Client: The target is an RNA-binding protein from Pseudothermotoga hypogea.

Target sequence: MKKLSDVLEGLTRHDPLFKQLKLRLVVSDLAGILGESLAKHCRFVEFSNGTVFFVCDSDVWLTEARFMSKKITEKINEKLGEKMVNDVVFRRDRNGDRL

Starting minibinder: SSEELDKAFGNLMAARRLRRVLLKMPEPESPEERKVKDILRELIPENKEKARKAYEAYKAAEAQ

Predicted complex (target, then binder):
Amino acid sequence: MKKLSDVLEGLTRHDPLFKQLKLRLVVSDLAGILGESLAKHCRFVEFSNGTVFFVCDSDVWLTEARFMSKKITEKINEKLGEKMVNDVVFRRDRNGDRL
Amino acid sequence: SSEELDKAFGNLMAARRLRRVLLKMPEPESPEERKVKDILRELIPENKEKARKAYEAYKAAEAQ
Repeated sequence: MKKLSDVLEGLTRHDPLFKQLKLRLVVSDLAGILGESLAKHCRFVEFSNGTVFFVCDSDVWLTEARFMSKKITEKINEKLGEKMVNDVVFRRDRNGDRL
Repeated sequence: SSEELDKAFGNLMAARRLRRVLLKMPEPESPEERKVKDILRELIPENKEKARKAYEAYKAAEAQ
């Protein structure tokens, strides 16, 4: 019987898709990387070219998130066990991901 | 530009590889394994949408 770990090992040797998966697993615990307060008001959008993008649901939380950007970047890389993320960018979410 | 076309192709190939990985995957035995499978499923439409956007950008540039 194939284990999930065996399938992932086949994927992970030289496959950039593993980096996408690994990042998504880390950011799926928003409270662990943003803190409980920010996690209730911000959500993950995408990872592109070393940058993780989030959106926040109010200007107050956006301002707080931007102040914490460097610490959040360091936390994400710490949980990844390698430096994959160079920057974290927060945007204001008025229309969600429609646009 | 040819950069946008290369991007579209790369994202389509990624979506195809993800589908093959999912077809081989056993049933998840833990919440962690289920989360992994769910994320892999989400990456397919994400890569397809990136490919669509890149191809549309290529077409727009070509029309000029």

Consultant: All structures and binding outcomes here are computed predictions, and none comes from an experiment.

Client: What does P26T+E33R+I39T do to the binder?

Consultant: It is predicted to impair binding, so the starting design remains the parent sequence. In the parent, loop residue P26 rests against target K2 and K3, while in helix 2, E33 meets target L4 and I39 lies against target L21, R24 and L25. The mutant cannot be placed reliably. Threonine may be too small and polar for that leucine-rich patch, but any of the mutations could contribute.

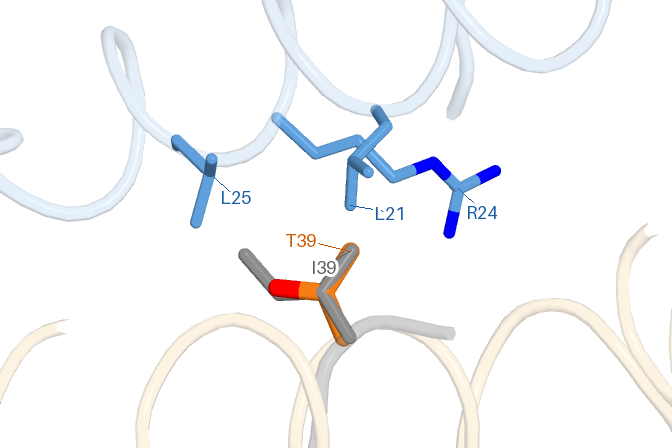
I39T beside target L21, R24 and L25, with the old side chain in gray, the new one in orange and target residues in blue. Dashes in these pictures mark polar contacts in a single prediction; the description keeps to bonds found in a majority of the models.

Client: And K37H+P45A+N47S, all in helix 2?

Consultant: That comes out ahead in the prediction and becomes the parent sequence. N47 only grazes target Q20, and none of the new residues holds a steady contact. Elsewhere, binder V21 gains target L11, and L43 gains target R24 as E42 loses its salt bridge to it. The benefit may be indirect, perhaps because alanine suits a helix better than proline.

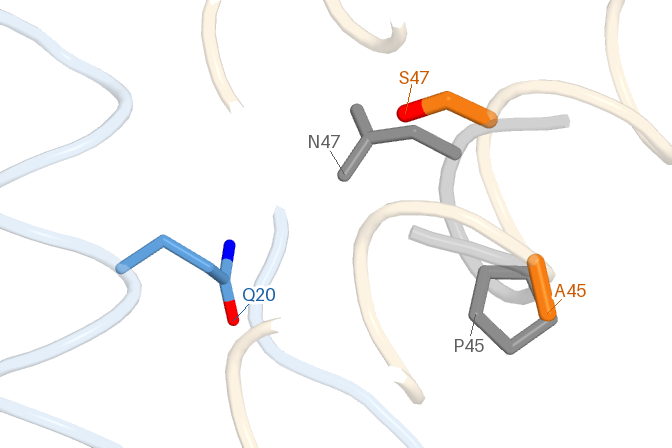
N47S and P45A, shown with target Q20.

Client: How does K35F+I39P fare?

Consultant: It brings a large predicted loss and is dropped. The parent's K35 hydrogen-bonds to target S28, which phenylalanine's side chain cannot do. Proline probably distorts helix 2 just where I39 meets the target's leucines, although the mutant has no dependable bound structure to show this.

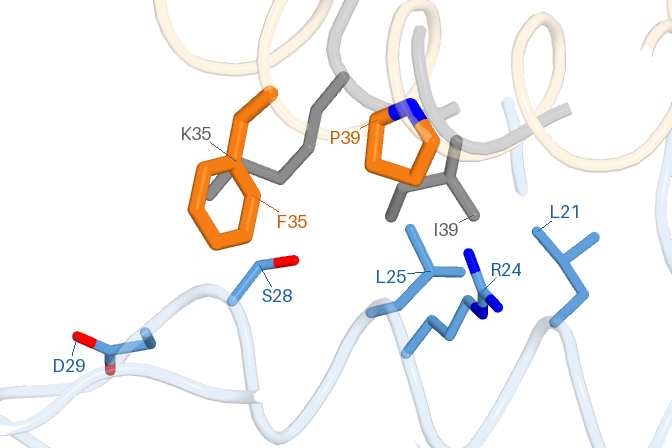
I39P and K35F near target L21, R24, L25, S28 and D29.

Client: What about E33M+K35V?

Consultant: Predicted binding is essentially unchanged, and the parent stays. V35 gives up the hydrogen bond and only skims target L25 and S28. M33 brushes target K2, where E33 has no steady partner. Binder P26 gains target K2 and E42 recovers its salt bridge, so either these compensate or the hydrogen bond matters little.

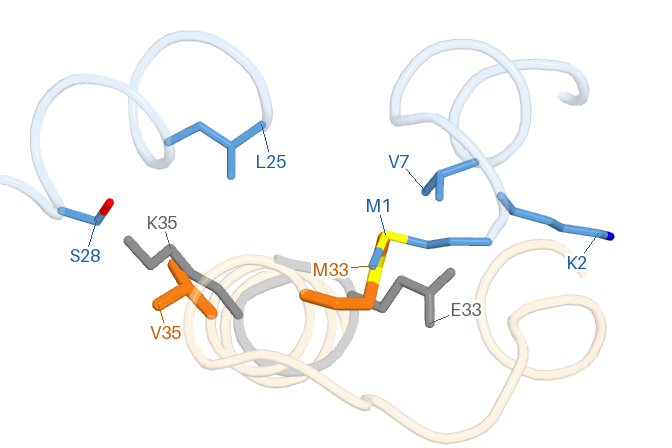
K35V and E33M with target M1, K2, V7, L25 and S28.

Client: What happens with E42S+L43Y+K50G?

Consultant: This mutant is expected to be a weaker binder and is set aside. Y43 keeps leucine's contacts with target Q20 and R24 and reaches target L17, but binder I39 loses target L21. The larger ring may unseat its neighbor. S42 also loses a faint touch on target R24, and glycine at the noncontacting position 50 could loosen the helix.

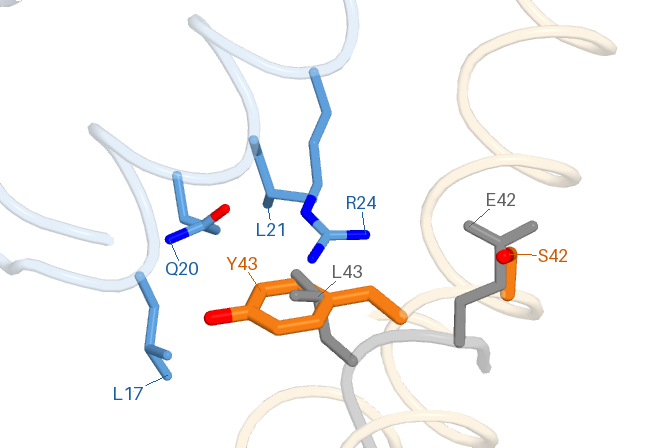
L43Y and E42S beside target L17, Q20, L21 and R24.

Client: And L18Y+E46L?

Consultant: The pair falls behind in the prediction, so the parent holds. In helix 1, Y18 meets target L17 just as leucine does. Binder L46 trades a salt bridge with target R24 for glancing contacts with target R24, E46 and L99. Binder E42 takes up the bridge and other contacts rearrange, but apparently without making up for the lost charge at 46.

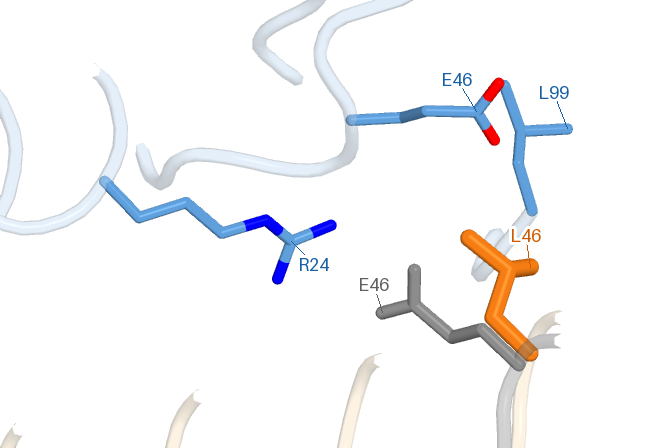
Binder mutation E46L with target R24, E46 and L99.

Client: What is the prediction for E46F+K50S?

Consultant: A large predicted loss, which leaves the parent in place. No trustworthy complex emerges. K50 has no steady target contact to lose, so suspicion falls again on removing the acid that pairs with target R24, though that mutation is not isolated.

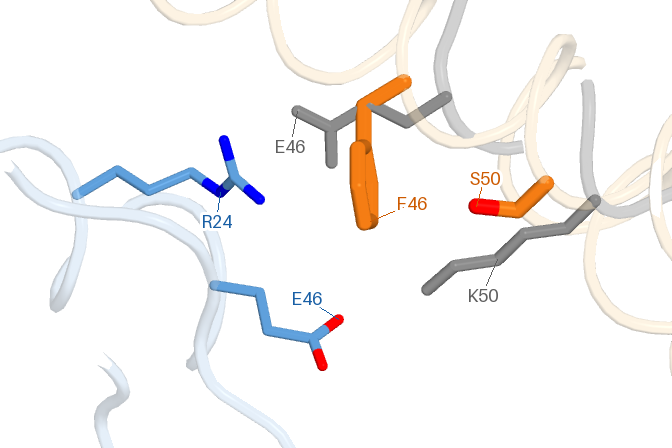
Binder mutations E46F and K50S near target R24 and E46.

Client: How about A14H+E42F?

Consultant: It is expected to be a much weaker binder and is discarded. In the parent, A14 in helix 1 sits against target L17, and E42 lightly touches target R24. Histidine may fit poorly against the leucine, or phenylalanine may be unsuitable beside the arginine. The mutant's placement is too uncertain to tell.

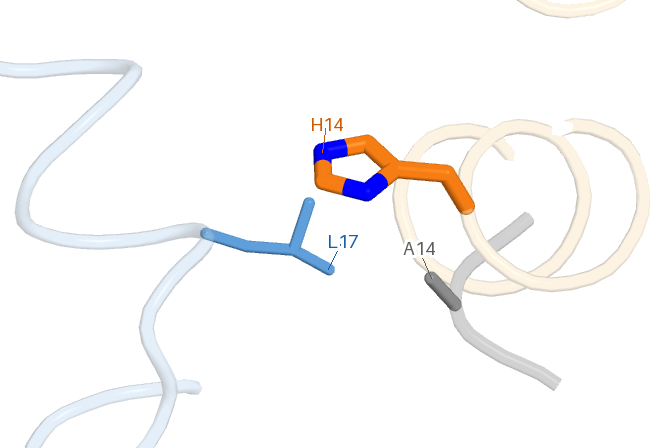
A14H next to target L17.

Client: What does E33R+S47N give?

Consultant: A predicted gain, and both mutations enter the parent sequence. R33 makes a light new contact with target L4, while the restored N47, like serine, has no steady partner. The binder shifts: A15 meets target L17, L18 moves from target L17 to L8, and E27 reaches target M1. Binder R17 loses target L17 and its salt bridge to target D15. The new seating may matter more than any single contact. E33R also appears in the first mutant, so that loss may stem from its companions.

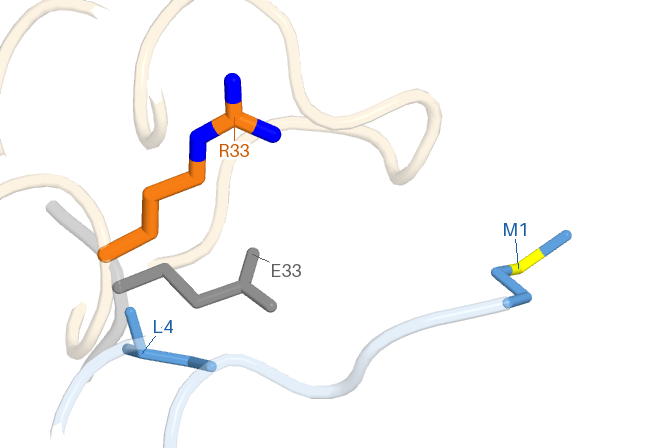
E33R with target M1 and L4.

Client: And E32I+L43Q?

Consultant: That is predicted to impair binding severely, and the parent is kept. E32 only grazes target L4, whereas L43 nestles against target L17, Q20 and R24. A polar glutamine probably suits that contact poorly, but no reliable arrangement is found to separate the two effects.

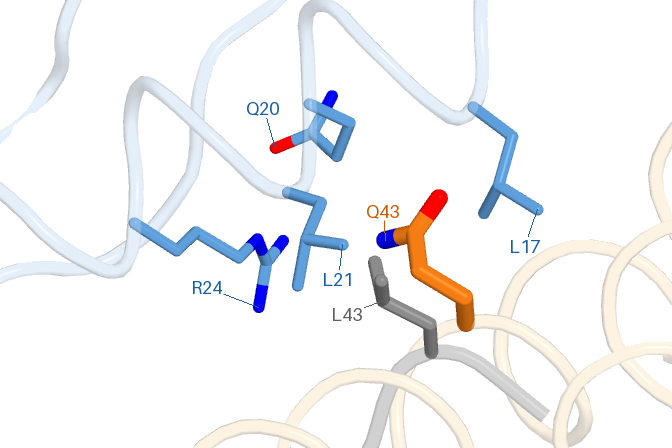
L43Q among target L17, Q20, L21 and R24.

Client: What about A14L+A15I in helix 1?

Consultant: It comes out behind in the prediction and is not retained. Both positions still touch target L17, and L14 extends to target T12 and D15. Binder L22 gains target L4 while E27 loses target M1. The contacts do not clearly explain the loss, though small residues may let this helix sit more comfortably.

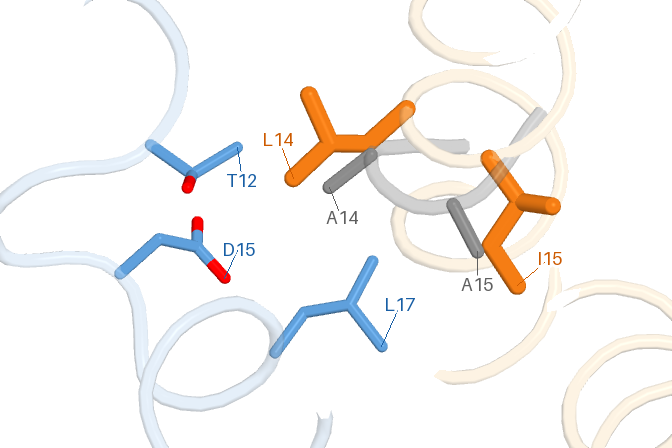
A14L and A15I beside target T12, D15 and L17.

Client: How does N11F+R20K+V21A do?

Consultant: It is predicted to improve binding and takes over as the parent sequence. F11 loses asparagine's faint contacts with target P16 and L17, and position 20 remains without a steady partner. The binder shifts again, with A21 against target F18 where valine meets target V7 and L11. Binder R17 regains target L17 and the salt bridge to target D15, while A15, L18 and M25 each give up a contact. The smaller alanine may permit this seating, but the credit belongs to the set.

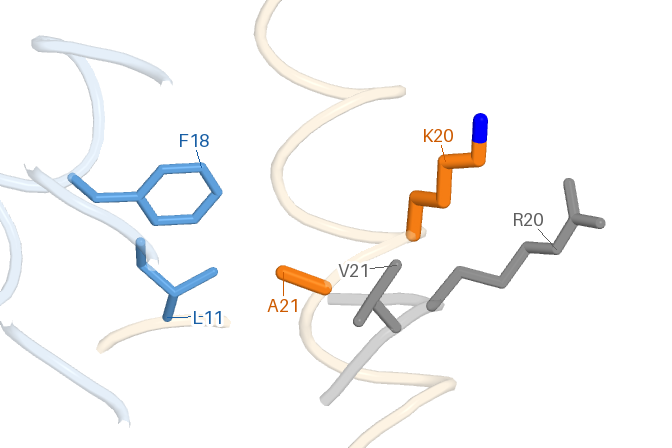
V21A and R20K with target L11 and F18, the old binder laid onto the new pose.

Client: And R33E+R41T+A45L?

Consultant: Here there is a predicted loss, so the parent stands. Its R33 now hydrogen-bonds to the backbone of target K2 and leans on target L4. Glutamate keeps the leucine contact but cannot donate that bond, and binder V36 loses target L21. Positions 41 and 45 have no steady contact before or after, which points tentatively to 33.

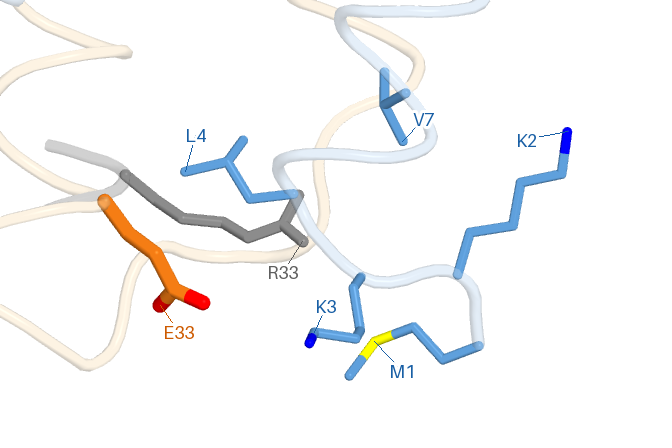
R33E near target M1, K2, K3, L4 and V7.

Client: What comes of K35E+E42D+E46A?

Consultant: This mutant comes out far behind in the prediction and is dropped. In the parent, K35 lies along target L25, and both E42 and E46 form salt bridges with target R24. The mutant's binding position is unresolved. Shortening one acid while removing the other plausibly leaves the arginine unpaired, and the charge reversal at 35 may add to the cost.

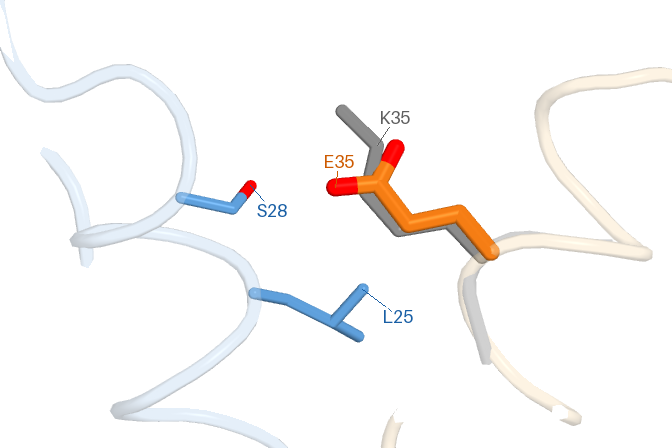
K35E with target L25 and S28, the mutant laid onto the earlier design's pose.

Client: What about R17Q+L43S?

Consultant: It is expected to bind far more weakly, and the parent remains. R17 pairs with target D15 and touches target L17, while L43 covers target Q20, L21 and R24. Glutamine lacks the charge and serine the hydrophobic bulk, so both helices probably lose support. No convincing complex is predicted.

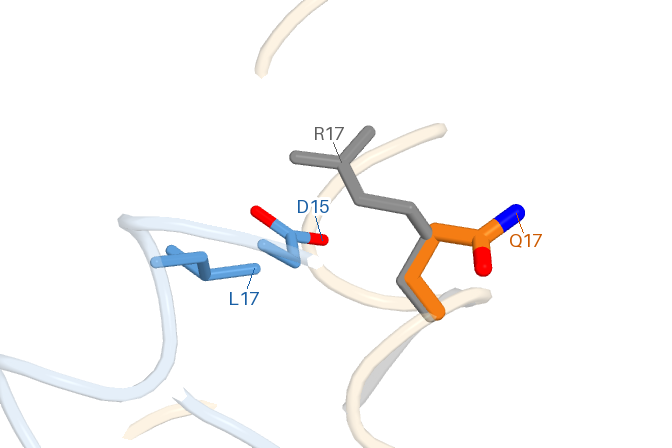
R17Q with target D15 and L17, the mutant laid onto the earlier design's pose.

Client: And R19Q+R33E?

Consultant: The pair gives a large predicted loss and is not kept. Position 19 has no steady target contact either way. E33 loses both the hydrogen bond to target K2 and the contact with target L4. Binder M25 gains target V7, but R17 sits less snugly on target D15 and V36 again loses target L21. The recurring loss with R33E suggests that arginine helps seat helix 2, though R19Q may contribute.

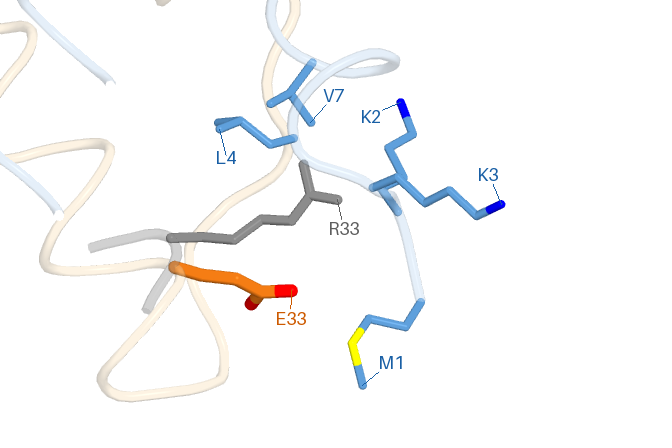
R33E alongside target M1, K2, K3, L4 and V7.

Client: What does L18F+E42D do?

Consultant: It is expected to be a stronger binder and becomes the parent sequence. Binder F18 touches target L17 and F18, as leucine does, and its ring may fill that hydrophobic site better. D42 loses the salt bridge to target R24, but binder E46 keeps its own. Binder L43 loses target R24, and R17 loosens against target D15 while keeping its salt bridge. Neither mutation is isolated, but the bridge from 42 appears dispensable.

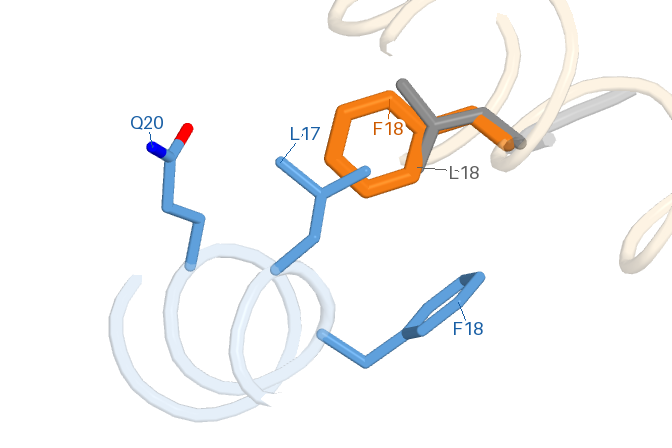
Binder mutation L18F beside target L17, F18 and Q20.

Client: Which design is best overall?

Consultant: That last mutant, which has a confidently modelled interface and is predicted to bind far better than the start. It carries N11F+L18F+R20K+V21A+E33R+K37H+E42D+P45A.

Final sequence: SSEELDKAFGFLMAARRFRKALLKMPEPESPERRKVHDILRDLIAENKEKARKAYEAYKAAEAQ

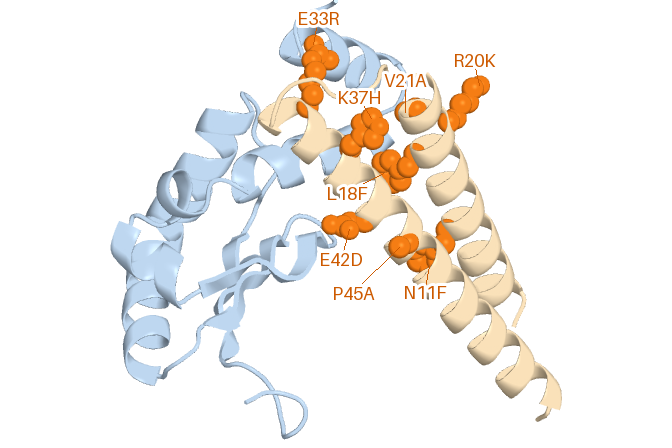
The final complex, with the target in pale blue, the binder in pale orange and side chains that differ from the start as orange spheres.

Client: So what does this target want from a binder?

Consultant: The predictions favor a hydrophobic center bordered by charged partners. On binder helix 1, small A14 and A21 and aromatic F18 cover target L17 and F18, while R17 pairs with target D15. On helix 2, aliphatic V36, I39, L40 and L43 gather around target L21, with V36 and I39 also reaching target L25. Binder E46 supplies the acid for target R24. Binder R33 donates a hydrogen bond to the backbone of target K2 and joins E32 against target L4. Binder K35 bonds to target S28, though a mutant with valine there holds level.

Because the mutations come in groups, the cautions are inferences. The predictions disfavor polar residues at 39 or 43, proline at 39, tyrosine at 43, extra bulk at 14 and 15, glutamate in place of R33, and removing the charge at 17 or 46. They favor keeping those anchors well seated over simply adding contacts.